The surface that the antibody Fv covered on this excisionase from Hyphomonas sp. ran from a helix, through a loop rich in glycine and proline, into a short strand, with a second helix alongside. All structures were models, and whether a change helped or hurt binding was computed, never measured.

Target: MDDVIERLERIERLLAEQAAQPRYLDTRQASELTGIATVTLERWRVDGEGPPYVKLGRLVKYRTTDLHEFMGARLFGST

Starting Fv: VH: DVQLKQSGPGLVQPSQSLSITCTVSGFSLTQHNVHWVRQSPGKGLEWLGVIWYGGTTNYNAAFISRLTISKDNSKSQVFFKMNSLQANDTGIYYCGRLGGEDKKHYWGQGTSVTVSS VL: DIQMTQTTSSLSASLGDRVTISCRASQDIKDMLNWYQQKPDGTVKLLIYYADKLQSGVPSRFSGSGSGTDYSLTISNLEQEDIATYFCQQGMDGGITFGGGTKLEIK

The predicted pose of the binder on its target:
Amino acid sequence: MDDVIERLERIERLLAEQAAQPRYLDTRQASELTGIATVTLERWRVDGEGPPYVKLGRLVKYRTTDLHEFMGARLFGST
Amino acid sequence: DVQLKQSGPGLVQPSQSLSITCTVSGFSLTQHNVHWVRQSPGKGLEWLGVIWYGGTTNYNAAFISRLTISKDNSKSQVFFKMNSLQANDTGIYYCGRLGGEDKKHYWGQGTSVTVSS
Amino acid sequence: DIQMTQTTSSLSASLGDRVTISCRASQDIKDMLNWYQQKPDGTVKLLIYYADKLQSGVPSRFSGSGSGTDYSLTISNLEQEDIATYFCQQGMDGGITFGGGTKLEIK
């Protein structure tokens, strides 16, 4: 059993786990990630639609995992 | 046609729990969010919380300790439960789609709730 | 949270009148304002979105205007069916908040 291969596989898992960790983005950063205009994200908040967000006092944050899920659903054309 | 129909008790004793079921038709709970709003004489309209299309929930901070929103996508039902009701929780409780891709907004008929003092 | 103020809680008018209902935000909300109608039976529906856009199926005698912090709903040629309470609403900052409502009655 090759010890180097085991170490590479372990590193690969750790990198995948770190990449899967949600980051919290403000509206500008969410816009940059998704290509959706900031005004559209703000408008969806007024309408109670769009991707989930977290309100922490005056701060609005989007989790990257929620943004990716939102974009994925629209890419596959489900209504 | 899009509809949200609400059921649940209208008269609640103090410290008891309120349960409302919102049954939706004309749209899928996997594609749209459902919000809860109440109207009271003292505070007007208050947003209470949302269940997102994916099942995540957000609550108004004032209610987070006693409010639970859940759903069953296959039954097209959203469940609202609020514990420890007090007299100032008297009001009309609505479920609704506040927005949508077509700018279509739909509110349930409202559930009138009276908490006797 | 952004506070929404409707200083007029009740308004009386005659059929055929032009009525204006005001709403003020505590800070700039960038035209991200909805107007709702609540009928006496409790039915709520959207009239105006994004400050001045008329929702599908709403009569053209309803219109919205304003910018920044000051917004208005105008009803021209008032009809009996317009007896209702009117609410403004914003959520731009992630906190959904409503005005206190303006109850419209017919003389």
């Amino acid at each position: 059993m090759d010890d180097v291969i085991e170490r590479l596989e372990r590193i690969e898992r750790l990198l995948a786990e770190q990449a899967a960790q949600p980051r919290y983005l403000d509206t500008r950063q969410a816009s940059e990630l998704t290509g959706i205009a900031t005004v559209t994200l703000e408008r969806w908040r007024v309408d109670g639609e769009g991707p989930p967000y977290v309100k922490l006092g005056r701060l609005v944050k989007y989790r990257t995992t929620d943004l990716h899920e939102f974009m994925g659903a629209r890419l596959f054309g489900s209504t | 046609d899009v509809q949200l129909k609400q059921s649940g008790p209208g008269l609640v004793q103090p410290s008891q729990s309120l349960s409302i079921t919102c049954t939706v038709s004309g749209f899928s709970l996997t594609q749209h969010n459902v919000h809860w709003v109440r109207q009271s004489p003292g505070k007007g309209l208050e947003w209470l919380g949302v269940i997102w299309y994916g099942g995540t929930t957000n609550y108004n901070a004032a209610f987070i300790s006693r409010l639970t929103i859940s759903k069953d996508n296959s039954k097209s039902q959203v469940f609202f439960k609020m514990n420890s009701l007090q007299a100032n929780d008297t009001g009309i409780y609505y479920c609704g789609r506040l927005g949508g891709e077509d700018k279509k907004h739909y509110w349930g008929q409202g559930t009138s709730v009276t908490v006797s003092s | 949270d952004i506070q929404m103020t409707q200083t007029t809680s009740s308004l009386s008018a005659s059929l055929g009148d032009r009525v204006t209902i005001s709403c003020r935000a505590s800070q700039d909300i960038k035209d991200m304002l909805n107007w709702y109608q609540q009928k006496p039976d409790g039915t709520v529906k959207l009239l105006i979105y994004y400050a001045d856009k008329l929702q599908s199926g709403v009569p053209s005698r309803f219109s919205g205007s304003g910018s920044g912090t000051d917004y208005s709903l105008t009803i021209s040629n008032l009809e009996q069916e317009d007896i209702a309470t009117y609410f403004c609403q914003q959520g731009m900052d992630g906190g959904i908040t409503f005005g206190g409502g303006t109850k419209l009655e017919i003389k």

Binder residues are marked HC (heavy chain) or LC (light chain) and numbered sequentially along each chain, and unmarked residues are the target's. Each step altered the parent, the best design up to that point.

The first step changed HC Tyr53 to Leu, HC Lys103 to Ser and LC Gly91 to Met. The CDR-H2 tyrosine had packed against target Pro52 and Phe70, the lysine had no lasting contact, and the CDR-L3 glycine grazed Arg45 and Val46. The variant ranked far lower and could not be placed reliably on the target. Losing the ring or crowding the glycine's site could each have been responsible.

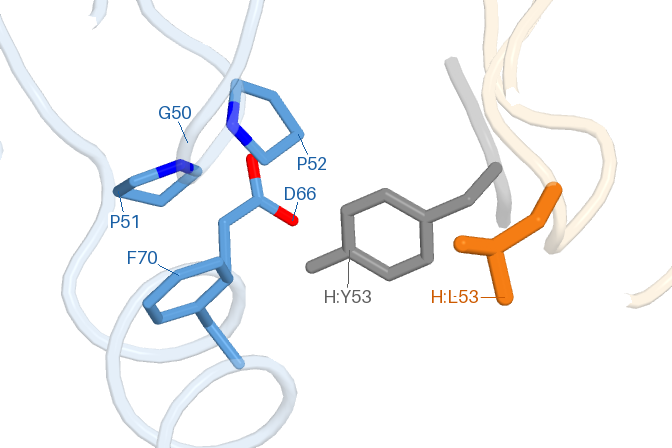
HC Tyr53 to Leu, overlaid on the parent's pose near target Pro52 and Phe70, with the old side chain gray, the new one orange and target residues blue. The close-ups each come from a single predicted structure, whose polar contacts are dashed; the discussion ignores those that don't recur across predictions.

In CDR-L3, LC Asp93 to Asn was paired with LC Gly95 to Gln. The aspartate had held target Lys55 by a salt bridge and a backbone hydrogen bond, while the glycine only brushed it. Predicted affinity was lower. The backbone bond survived and the glutamine packed on Lys55, but the salt bridges from LC Asp93 and LC Asp1 were gone. Packing seemed a poor substitute for charge pairing.

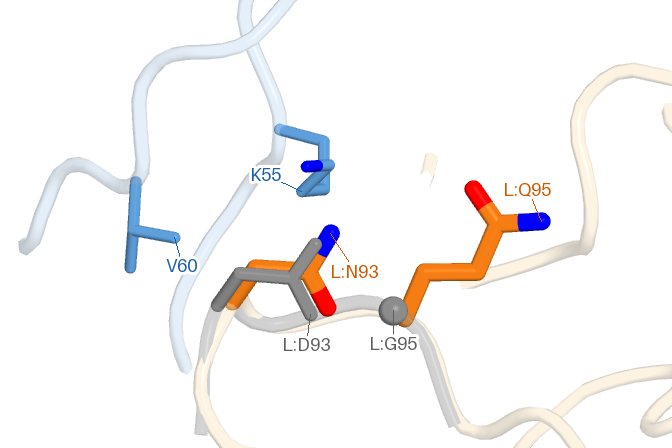
LC Asp93 to Asn and LC Gly95 to Gln, with target Lys55 and Val60.

Next came HC Thr56 to Glu, HC Gly99 to Leu and LC Tyr50 to Arg. The threonine had no steady partner, the CDR-H3 glycine bonded backbone to backbone with target Asp47, and the CDR-L2 tyrosine lay against Arg43. The set was predicted to be severely damaging, and no dependable complex emerged. Arginine facing arginine, or leucine crowding the backbone bond, were plausible causes.

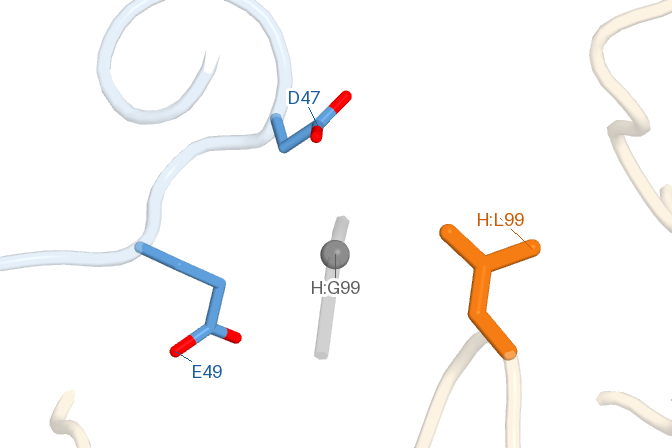
HC Gly99 to Leu, overlaid on the parent's pose beside target Asp47 and Glu49.

The contacts with Asp47 and Arg43 were probed again by HC Gly99 to Ser and LC Tyr50 to Phe, along with LC Leu33 to Val at a residue that skimmed Val46. This combination was predicted to be neutral. Serine kept the backbone bond and packed on Glu49, phenylalanine still covered Arg43, and valine made no steady contact. HC Gly100 gained a bond to Asp47, while HC Glu101 lost its salt bridge to Arg74. Apparently a small side chain fitted at HC 99, and the tyrosine hydroxyl was dispensable. The parent was kept.

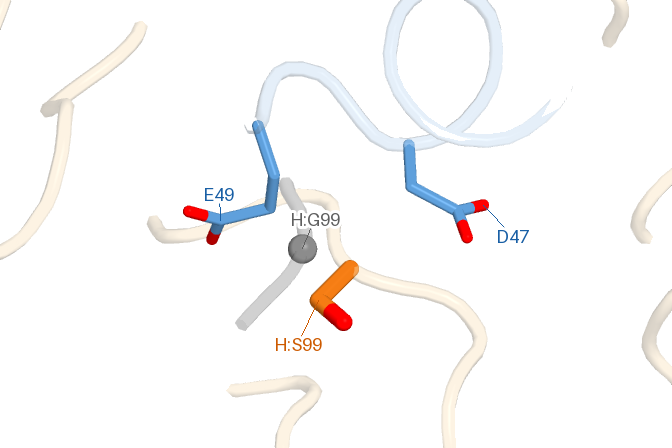
HC Gly99 to Ser, with target Asp47 and Glu49.

HC His32 to Arg was combined with HC Trp52 to Val. The histidine had only grazed Glu49, whereas the tryptophan spread over target Pro51, Pro52 and Tyr53. The result was expected to be a much weaker binder. Valine reached only Pro52, which HC Thr56 now also touched, and arginine stayed marginal. Prolines stack well on aromatic faces, so the missing indole was the likelier cause.

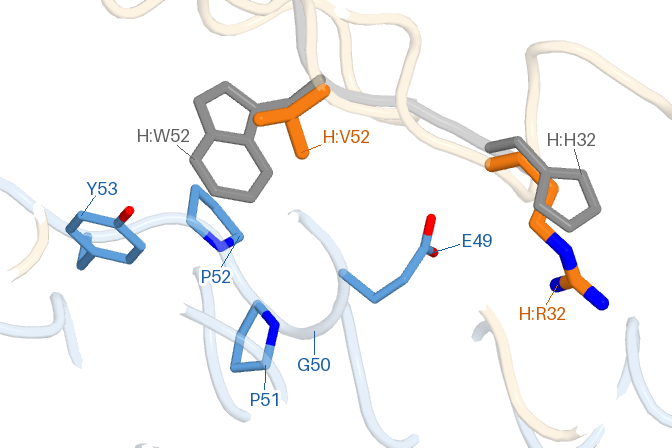
HC Trp52 to Val and HC His32 to Arg, along target Glu49 to Tyr53.

The following step made HC Asn33 to Gly and HC Leu98 to Ile. The CDR-H1 asparagine had hydrogen-bonded to the backbone of target Gly48, and the leucine lightly touched Asp47 and Gly48. The pair was predicted to be strongly deleterious, leaving the binding mode uncertain. Glycine could not supply that side-chain bond, although isoleucine's branching may also have disturbed CDR-H3.

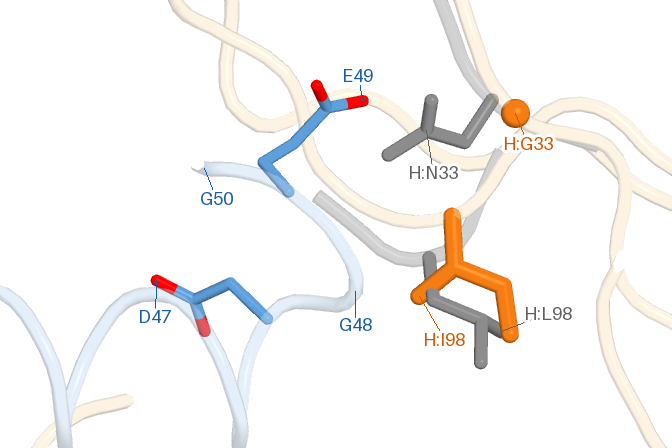
HC Leu98 to Ile and HC Asn33 to Gly, with target Asp47 to Gly50.

HC Gln31 to Pro, HC Tyr53 to Trp and LC Asp93 to Glu replaced, respectively, a faint contact with Ser78, the ring on Pro52 and Phe70, and a salt-bridge partner of Lys55. This design ranked lower. Proline packed on Ser78 and tryptophan added Glu69, but glutamate kept only the backbone bond to Lys55, and LC Met92 slipped off Glu42. The salt bridge seemed to need aspartate's length as well as its charge.

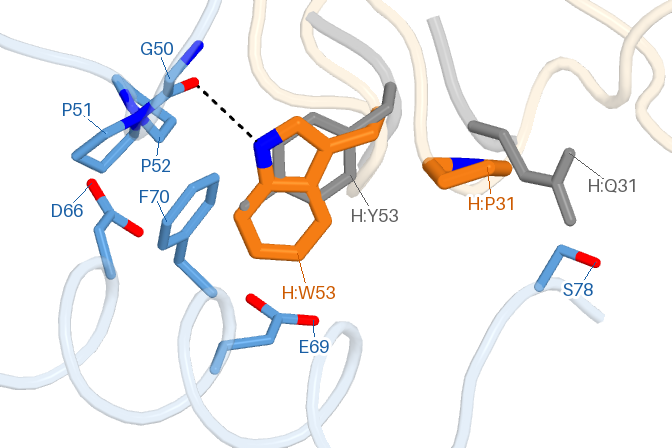
HC Tyr53 to Trp and HC Gln31 to Pro, with target Pro52, Glu69, Phe70 and Ser78.

LC Gly91 to Asp and LC Gly95 to Asp put carboxylates where the binder had just brushed Arg45 and Val46, and Lys55, respectively. Predicted affinity fell sharply, with no trustworthy placement of the Fv. Despite the nearby positive charges, the loop may have lacked room for these side chains.

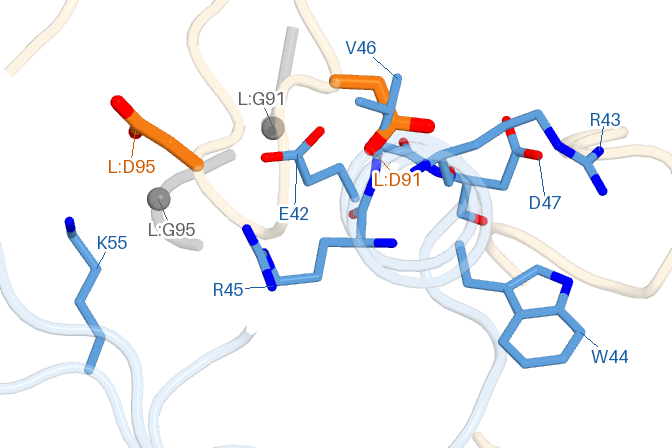
LC Gly91 to Asp and LC Gly95 to Asp, overlaid on the parent's pose near target Glu42 to Asp47 and Lys55.

Another light-chain step made LC Tyr50 to Trp and LC Met92 to Ile. The tyrosine had rested on Arg43, and the methionine packed on Glu42 while its backbone bonded to Arg45. The pair was predicted to be beneficial and became the parent. Both new residues kept those contacts, and the HC Glu101 salt bridge to Arg74 dropped out, so the contacts did not explain the gain. A broader ring against arginine, or a less flexible side chain on the helix, may have helped.

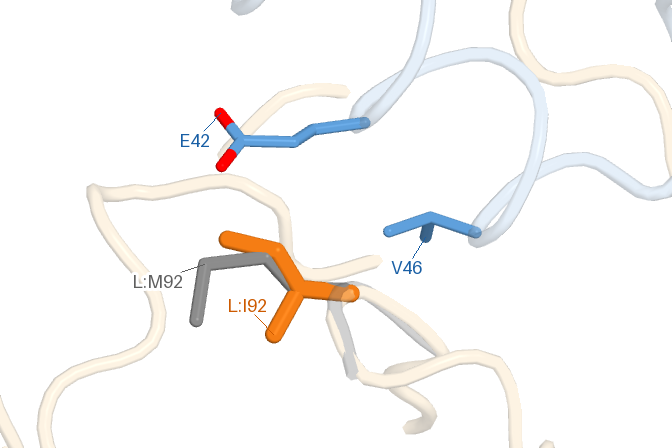
LC Met92 to Ile, with target Glu42 and Val46.

HC Gln31 to Leu and HC Leu98 to Gly altered residues in slight contact with the target's C-terminal tail and with Asp47 and Gly48, respectively. They were predicted to be tolerated, without advantage, and were not retained. Both new residues remained peripheral. Hydrogen bonds appeared from HC His32 to Glu49, HC Asn33 to the Gly50 backbone and HC His105 to Asp47, perhaps only offsetting the cost of a looser loop.

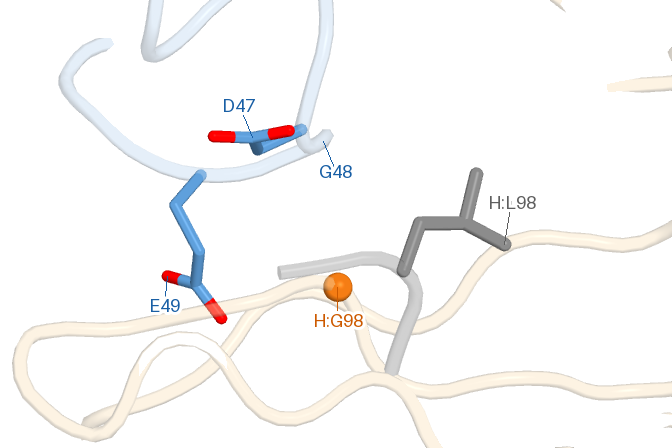
HC Leu98 to Gly, with target Asp47, Gly48 and Glu49.

HC Gln31 to Ser was then tried with HC Thr56 to Gln and HC Asn58 to Leu. The glutamine had grazed the tail, the threonine just reached Pro52, and the asparagine bonded to the backbone of target Tyr53. This variant was expected to be a stronger binder, and all three changes were carried forward. Serine had no steady contact, but HC Gln56 packed on Pro52 and hydrogen-bonded to Asp66, while HC Leu58 packed on target Tyr53. HC Trp52 also gained a bond to the Gly50 backbone. CDR-H2 appeared to cover the proline-rich stretch more fully.

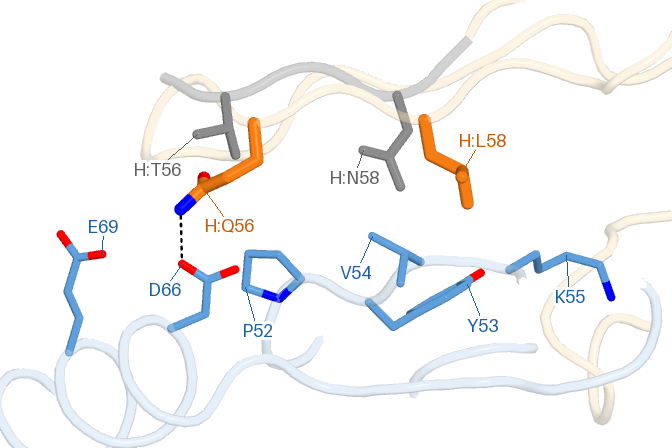
HC Thr56 to Gln and HC Asn58 to Leu, with target Pro52, Tyr53 and Asp66.

Serine was placed at three sites through HC Tyr53 to Ser, HC Gln56 to Ser and LC Gly91 to Ser. The old residues had met Pro52 and Phe70, Pro52 and Asp66, and, faintly, Arg45 and Val46. The design ranked far below the parent and found no convincing orientation. Stripping CDR-H2 of its packing was a likely cause, though LC 91 may not have accepted even serine.

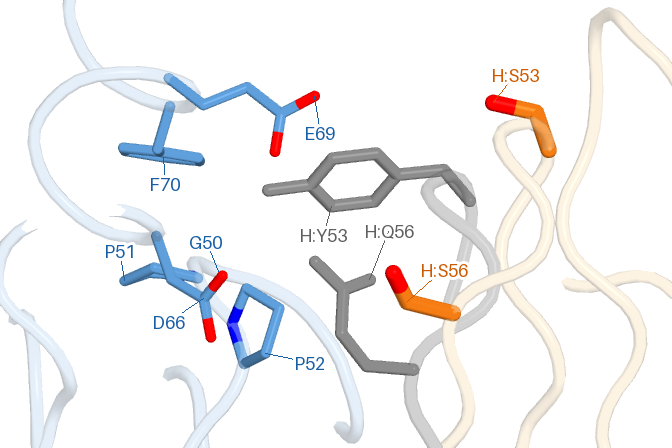
HC Tyr53 to Ser and HC Gln56 to Ser, overlaid on the parent's pose near target Pro52, Asp66 and Phe70.

LC Asn34 to Arg and LC Gly95 to Ala changed a CDR-L1 residue hydrogen-bonded to Asp47 and the glycine beside Lys55. Predicted affinity was essentially unchanged, so the parent stayed. Arginine packed on Asp47 and formed a salt bridge with it, LC Trp50 also bonded to Asp47, and alanine packed on Lys55. The cost of burying charge may have cancelled these gains.

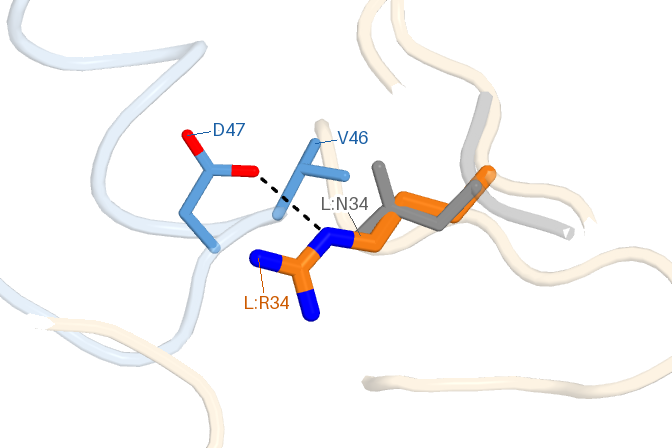
LC Asn34 to Arg, with target Val46 and Asp47.

Methionine was introduced by HC Trp52 to Met and LC Gly94 to Met. The tryptophan had bonded to the Gly50 backbone and covered target Pro51 to Tyr53, and the glycine's backbone had bonded to that same tyrosine. The changes were predicted to be highly damaging, and the modelled complex was unreliable. As with valine, losing the indole probably mattered, and bulk at LC 94 may have added to it.

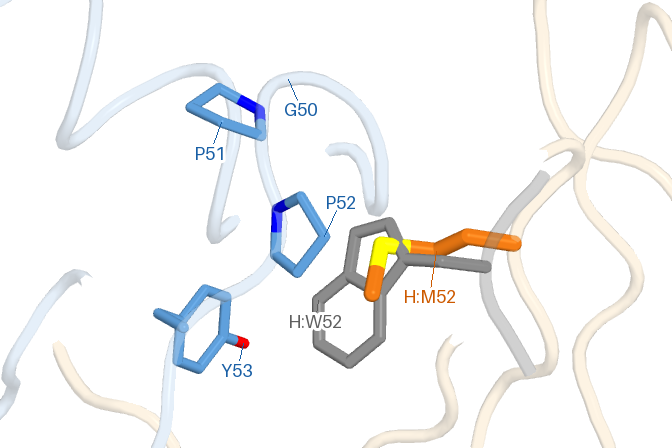
HC Trp52 to Met, overlaid on the parent's pose along target Gly50 to Tyr53.

HC Gln56 to Thr and HC Leu58 to Asn restored the starting residues where the parent touched Pro52 and Asp66, and target Tyr53. The reversion ranked lower. Asparagine regained its backbone bond, but threonine had no steady contact and HC Trp52 lost its bond to Gly50. Because HC Ser31 stayed, this supported the CDR-H2 pair as a source of the earlier gain, without separating the two.

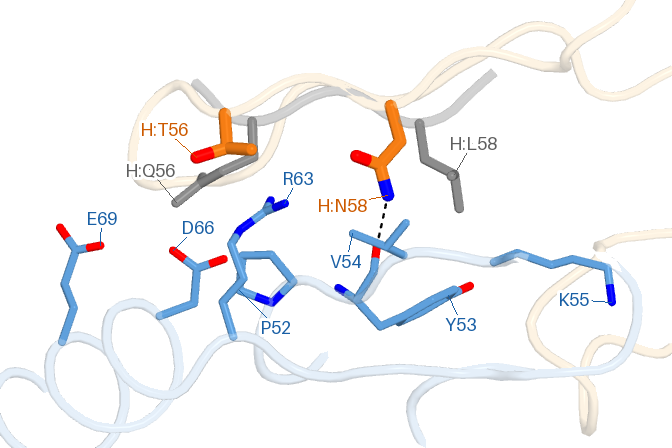
HC Gln56 to Thr and HC Leu58 to Asn, with target Pro52, Tyr53 and Asp66.

The best design carried HC Gln31 to Ser, HC Thr56 to Gln, HC Asn58 to Leu, LC Tyr50 to Trp and LC Met92 to Ile. It ranked far higher than the start, with a confidently modelled interface.

Final Fv: VH: DVQLKQSGPGLVQPSQSLSITCTVSGFSLTSHNVHWVRQSPGKGLEWLGVIWYGGQTLYNAAFISRLTISKDNSKSQVFFKMNSLQANDTGIYYCGRLGGEDKKHYWGQGTSVTVSS VL: DIQMTQTTSSLSASLGDRVTISCRASQDIKDMLNWYQQKPDGTVKLLIYWADKLQSGVPSRFSGSGSGTDYSLTISNLEQEDIATYFCQQGIDGGITFGGGTKLEIK

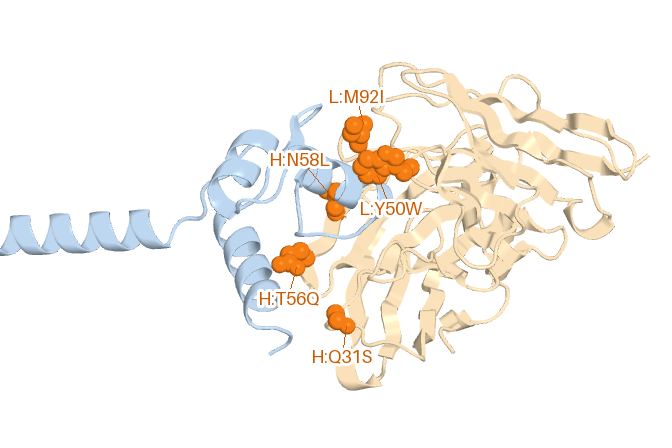
The final complex, with the target pale blue, the binder pale orange and side chains that differ from the start as orange spheres.

Overall, the predictions favored aromatic cover for target Pro51 to Tyr53 and Phe70, supplied by HC Trp52 and HC Tyr53 and flanked by HC Gln56, reaching Asp66, and HC Leu58. The target's exposed backbone from Arg45 to Tyr53 took hydrogen bonds from HC Asn33, HC His35, HC Gly99, LC Gln89, LC Ile92 and LC Gly94. On the first helix, they favored an aromatic at LC 50 against Arg43, hydrophobic residues at LC 32 and LC 92, and LC Lys30 opposite Glu42. Target Lys55 was best matched by aspartate at LC 93.

Though always tested alongside other changes, the things to avoid were non-aromatic residues at HC 52 or HC 53, removal of HC Asn33, arginine facing Arg43, replacement of LC Gly91 or LC Gly94, and anything beyond a small side chain at HC 99 or LC 95. Extra contacts alone did not reliably raise predicted affinity.